Interviewer: The target is a VOC domain-containing protein from Sphingomonas: MAVQLSKPQIDVGMIATDIEHALRFYRDLLGFVEVGEVDLPGICHIRRLQCGETIFRIVVPAAVPDQRAHTGAYDAETGLRYLTLTVTNLAEIVASAQAAGYPVPFPPKELRPGVMSAQIADGQGVTVELMQIEPQP

The starting nanobody, numbered sequentially along its chain, is: QVQLQESGGGLVQPGGSLRLSCAASGSIKNLDLAGWYRQAPGKQREPVAISITASILMYAEPVKGRFTISRDNAQNKVYLQMNSLKPEDTAVYYCWLWSDETQEESWGQGTQVTVSS

Modelled complex:
Amino acid sequence: MAVQLSKPQIDVGMIATDIEHALRFYRDLLGFVEVGEVDLPGICHIRRLQCGETIFRIVVPAAVPDQRAHTGAYDAETGLRYLTLTVTNLAEIVASAQAAGYPVPFPPKELRPGVMSAQIADGQGVTVELMQIEPQP
Amino acid sequence: QVQLQESGGGLVQPGGSLRLSCAASGSIKNLDLAGWYRQAPGKQREPVAISITASILMYAEPVKGRFTISRDNAQNKVYLQMNSLKPEDTAVYYCWLWSDETQEESWGQGTQVTVSS
Repeated sequence: MAVQLSKPQIDVGMIATDIEHALRFYRDLLGFVEVGEVDLPGICHIRRLQCGETIFRIVVPAAVPDQRAHTGAYDAETGLRYLTLTVTNLAEIVASAQAAGYPVPFPPKELRPGVMSAQIADGQGVTVELMQIEPQP
Repeated sequence: QVQLQESGGGLVQPGGSLRLSCAASGSIKNLDLAGWYRQAPGKQREPVAISITASILMYAEPVKGRFTISRDNAQNKVYLQMNSLKPEDTAVYYCWLWSDETQEESWGQGTQVTVSS
């Protein structure tokens, strides 16, 4: 039997070591709305962001992890390596990411009429695919 | 505002075990943070364990491997299983809940745990 969702979206947790670097990308560049902050000294620091109905939590453990996510190509390691955002302002977001110095592994390209795609990277192991799909009458 | 009430504290010998329970007056949702803090005499209240979701759990270093936080969302309860207790674990233990929806915290009144030889 498949899952029967009582909440219609996936929520995401990210482990980070540099909270300001993560916030510059997800909050300041991508515009995820900061909706909470909790500090538990000796355990972790948590920043809660919202993208649409999805809760995106950034957790910084007090005990710094020894291993870091690979920051290269999304397919260089196994695991969850990318997120997809379907947006209406793809070119503007890519330009902002590029101006801020984030990698743009896949510049804006029309894959087929009315469908644009791009990829940017958060510099911390996550690729963000941007999709823009023109509404059809 | 959710009301929290702890139980299960008491006096125990070093090496012993206790299980703390916390009853919540309202629903505990998966994205709510639930946790335990403690305050030893003359010290600041400090977090001990946190349930970030029902299954994503984190612990303070001094208790890692000895304490286990869990929760039963169906019964609106949070637990702390404390094993291999040491005299330095003596403190008042407080249940804590952070509502994901409202970003407000709730505290219990505390339960005393005394570990004495």

Designer: Every structure and binding effect we discuss is computed rather than measured.

Interviewer: How does W96Y, in the binder's CDR3, affect recognition of the target?

Designer: Predicted recognition suffers. W96 rests against target V38 and L40, and with tyrosine the binder has no reliably modelled position. The smaller, more polar ring may cover those hydrophobic side chains less well. W96 stays.

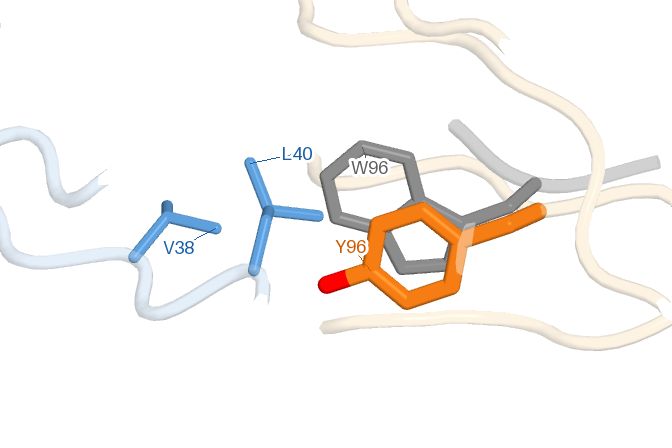
W96Y beside target V38 and L40, with the old side chain gray, the new one orange and target residues blue. These views use one predicted model apiece and draw its polar contacts as dashes; some don't hold up in repeat predictions, and the text doesn't count them.

Interviewer: Suppose L31I were introduced into CDR1. What would happen to binding?

Designer: Probably little, according to the prediction. L31 only grazes target K7, D11, I55 and R57, and isoleucine makes no consistent contact, so there seems little to lose. The baseline keeps leucine.

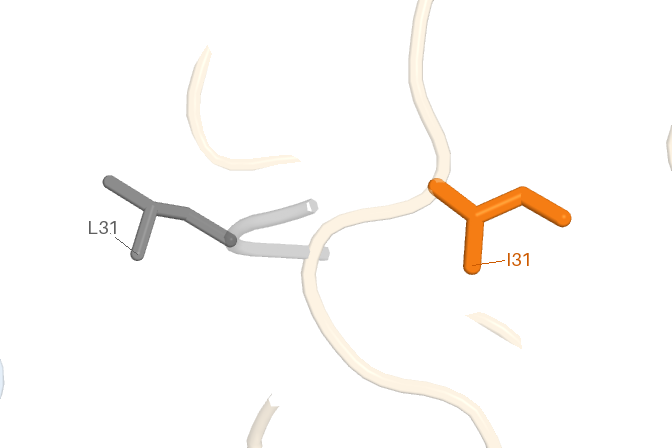
L31I, with the old binder laid onto the new pose and no target residue close enough to draw.

Interviewer: Would you keep or drop a variant with Y59D in CDR2 and D100E in CDR3?

Designer: Drop it; predicted binding suffers. Y59 brushes target I43, while D100 forms a salt bridge with target R48. Glutamate keeps that charge on a longer arm, but the variant's placement is too uncertain to explain the loss, and neither change can be singled out.

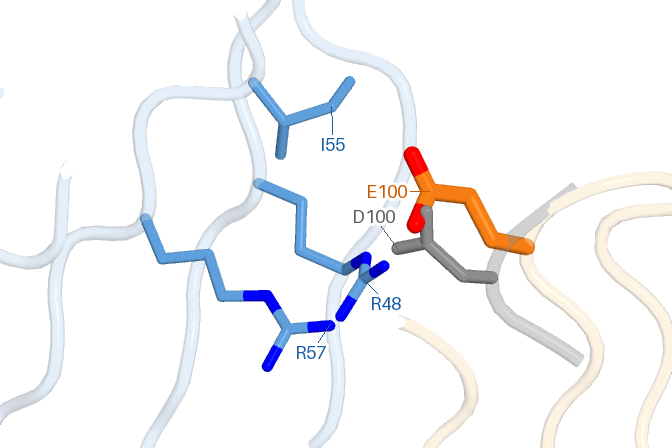
D100E with target R48, I55 and R57.

Interviewer: Does D100Q make the association less stable?

Designer: No, it is predicted to become more stable. Neutral glutamine trades the salt bridge for a hydrogen bond to target R48 and reaches target V35. Binder W98 also gains contact with target G36 and R48. A longer, uncharged side chain may seat CDR3 better along the target's strand. This becomes the baseline.

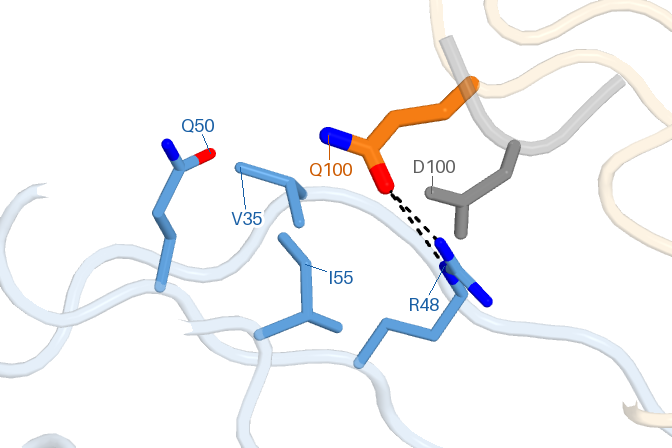
D100Q with target V35, R48, Q50 and I55.

Interviewer: Does W98E, also in CDR3, reduce affinity?

Designer: Yes, computed affinity decreases. Tryptophan lies across target G36, V38 and R48, whereas glutamate offers only a salt bridge to R48. Binder Q103 gains a hydrogen bond to that arginine, but Q100 loses its hold on target V35 and R48. The charge pair apparently cannot replace a broad aromatic surface, so W98 stays.

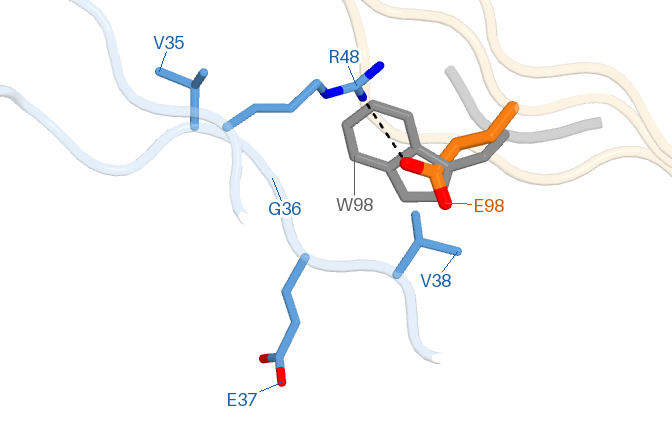
W98E with target V35 through V38 and R48.

Interviewer: How does binding shift, if at all, with L33I in CDR1 and I50V in CDR2?

Designer: It shifts upward in the prediction. I33 keeps leucine's contacts with target V38 and I46 and adds R48, while the smaller V50 still meets target L40. The backbones of binder L31 and I52 now hydrogen-bond to target R48, and W96 renews its contact with target L40. The reshaped hydrophobic surface may let the loops settle around the arginine, though I cannot credit either change alone. Both enter the baseline, alongside Q100.

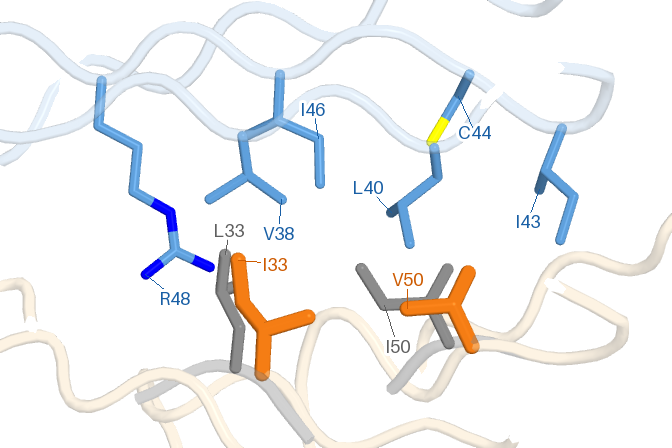
L33I and I50V with target V38, L40, I43, C44, I46 and R48.

Interviewer: Could you help me understand the effect of V50L with Q100L on recognition?

Designer: Predicted recognition suffers badly, and no dependable bound arrangement emerges. In the baseline, V50 touches target L40, and Q100 hydrogen-bonds to target R48 and the V35 backbone. A leucine side chain cannot make those bonds at 100 and might crowd position 50. Either could be responsible, and neither is kept.

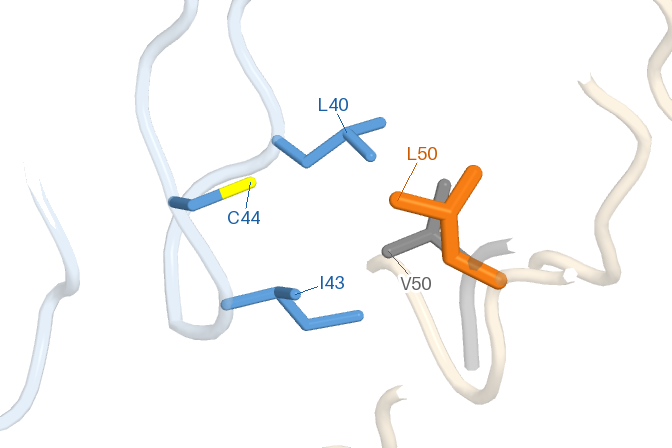
V50L with target L40, I43 and C44.

Interviewer: Suppose Q100D and Q103N were introduced together in CDR3. What would happen?

Designer: Binding would be expected to weaken greatly. D100 forms a salt bridge with target R48 but gives up the bond to the target's V35 backbone. Q103 both touches V35 and bonds to its backbone, whereas the shorter asparagine only skims target V35, G36 and E37. Binder L31, I33 and I52 also lose their contacts with R48. Shorter reach may be the trouble, though this pair cannot show where. The baseline stands.

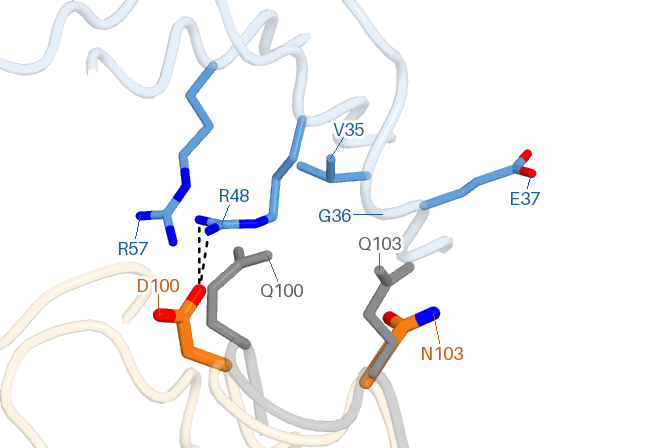
Q100D and Q103N with target V35, G36, E37, R48 and R57.

Interviewer: Would you keep or drop I52Y, in CDR2?

Designer: Drop it; modelled binding suffers. Tyrosine preserves the contacts with target I46 and V59 and the backbone bond to R48, and also leans on target R48 and R57. Elsewhere, binder V50 gains target I43, but I33 loses target V38 and M58 loses target P61. The bulky ring seems to win its contacts at its neighbours' expense.

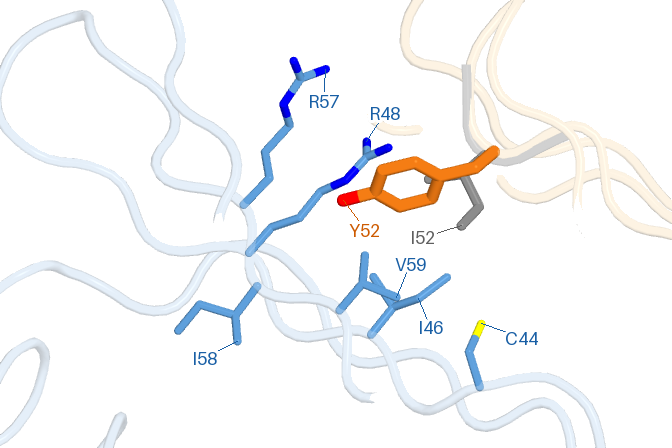
I52Y with target C44, I46, R48, R57, I58 and V59.

Interviewer: Do V50W and Y59R, both in CDR2, make the association less stable?

Designer: Yes, far less stable in the prediction. V50 sits against target L40, and Y59 lightly touches target G42 and I43. Tryptophan may be too large for valine's space, and arginine brings charge near a nonpolar patch. Without a trustworthy model of this complex, both ideas remain guesses. Neither change carries forward.

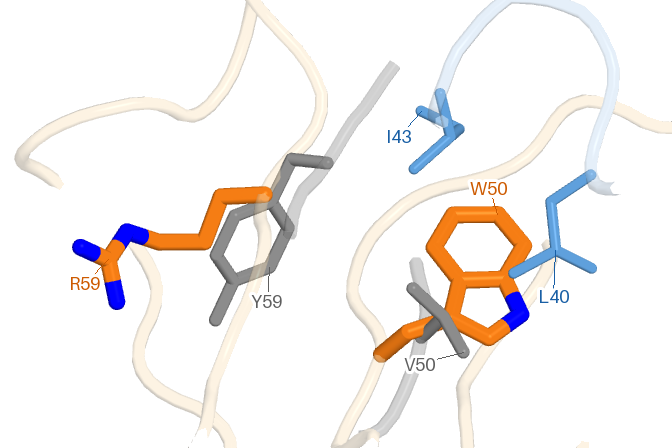
V50W and Y59R with target L40 and I43.

Interviewer: Does I33D with Q100Y reduce affinity?

Designer: Yes, predicted affinity falls sharply. Aspartate replaces isoleucine's packing against target V38, I46 and R48 with a salt bridge to R48. Tyrosine abandons glutamine's partners, instead bonding to target K7 and touching target I55. Binder I52 loses its bond to R48, while W96 and W98 lose target L40 and G36, respectively. Placing charge among hydrophobic residues is plausibly costly, but the tyrosine may matter too. Both are dropped.

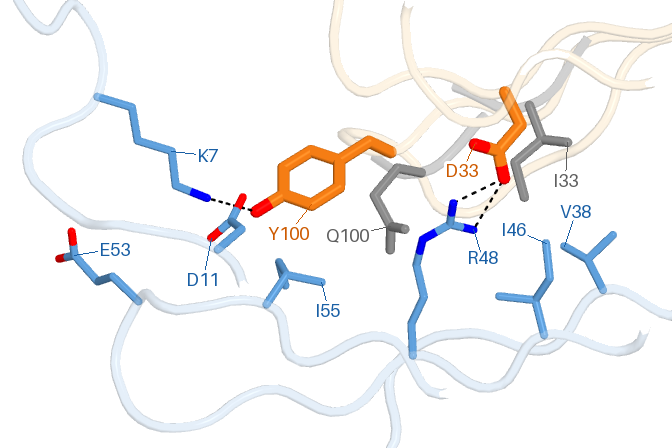
I33D and Q100Y with target residues including K7, V38, I46, R48 and I55.

Interviewer: Can you tell me how binding shifts, if at all, with I52G?

Designer: Computed binding shifts steeply downward. Glycine retains the backbone bond to target R48 but has no side chain to cover target I46 and V59. Binder M58 picks up V59, apparently without making up the difference. Taken with the tyrosine result, this suggests that position 52 suits a medium-sized hydrophobic residue. Isoleucine stays.

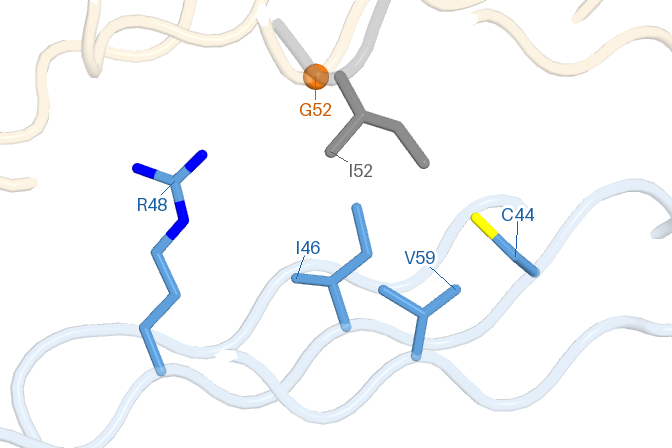
I52G with target C44, I46, R48 and V59.

Interviewer: What do M58W in CDR2 and Q103D in CDR3 do to recognition?

Designer: It is predicted to suffer severely. M58 normally lies against target C44 and P61, and Q103 holds target V35. A rigid ring may not fit where flexible methionine does, and aspartate lacks glutamine's reach and side-chain hydrogen-bond donor. The variant has no convincing placement, so contacts cannot settle the cause. The baseline is unchanged.

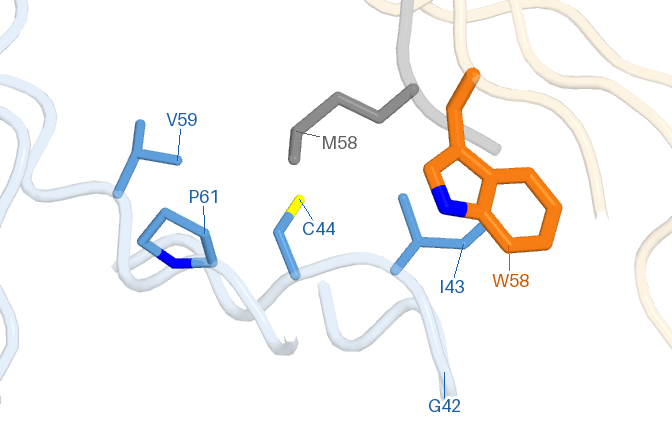
M58W with target G42, I43, C44, V59 and P61.

Interviewer: Suppose Q100D were introduced alone. What would happen to binding?

Designer: It would be expected to weaken greatly. The salt bridge with target R48 returns in place of glutamine's hydrogen bonds. That arginine then loses its contact with binder I33 and its bonds to the L31 and I52 backbones, just as when Q103N accompanies this change. Aspartate alone is therefore enough for a large loss, perhaps because it draws R48 away from its other partners. Q100 stays.

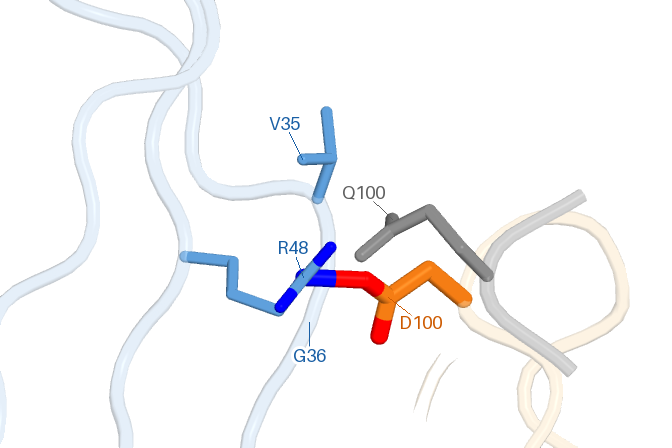
Q100D with target V35, G36 and R48.

Interviewer: Would you keep or drop I33L with M58W?

Designer: Drop it; predicted binding suffers heavily. The baseline has I33 against target V38, I46 and R48, and M58 against target C44 and P61, but the variant cannot be placed with confidence. Both variants containing M58W fare very poorly, which casts suspicion on tryptophan without isolating it.

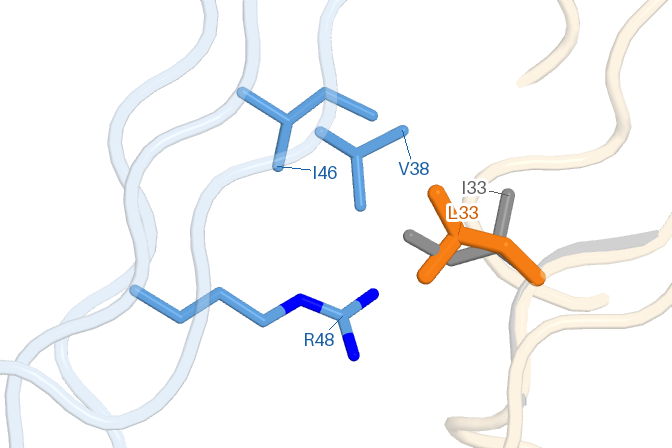
I33L with target V38, I46 and R48, the variant laid onto the earlier design's pose.

Interviewer: Does L31S make the association less stable?

Designer: No, modelled stability is about the same. Serine loses leucine's contact with target R57 but keeps the backbone hydrogen bond to target R48. As with isoleucine earlier, the side chain seems to matter little. L31 stays.

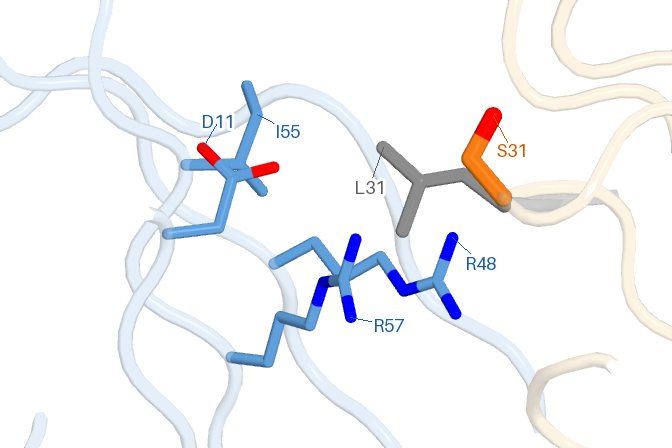
L31S with target D11, R48, I55 and R57.

Interviewer: Which design comes out best overall?

Designer: The one carrying L33I, I50V and D100Q. It is predicted to bind far better than the start, with moderate confidence in its interface. Its sequence is: QVQLQESGGGLVQPGGSLRLSCAASGSIKNLDIAGWYRQAPGKQREPVAVSITASILMYAEPVKGRFTISRDNAQNKVYLQMNSLKPEDTAVYYCWLWSQETQEESWGQGTQVTVSS

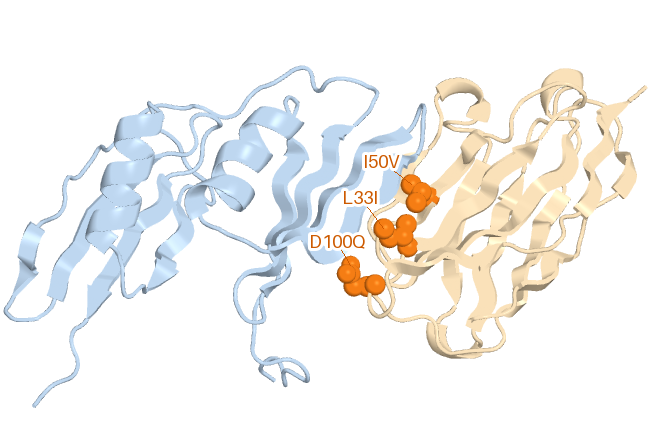
The whole final complex, with the target pale blue, the binder pale orange and the side chains that differ from the start as orange spheres.

Interviewer: What does this target want from a binder?

Designer: The predictions favor closely fitted hydrophobic cover over its strands and the adjoining loop. Binder W96 and W98 supply broad aromatic surfaces around target V38. Compact, branched I33, V50 and I52 together cover target V38, L40, I46 and V59, and flexible M58 meets target C44 and P61. Framework Y37, P47 and A60 cover target L40, P41 and I43, although no variant tests them.

They also favor neutral hydrogen-bond partners for target R48, namely Q100 and the binder backbone at 31 and 52, with Q100 and Q103 holding the target's V35 backbone. The side chain at binder position 31 appears tolerant.

They argue against acidic residues at 98 or 100, even when a salt bridge forms, against tyrosine at 96, and against either removing the side chain or adding a bulky ring at 52. Charge at 33, extra bulk at 50 or 58 and shorter side chains at 103 also look unfavorable, though that evidence comes only from paired changes.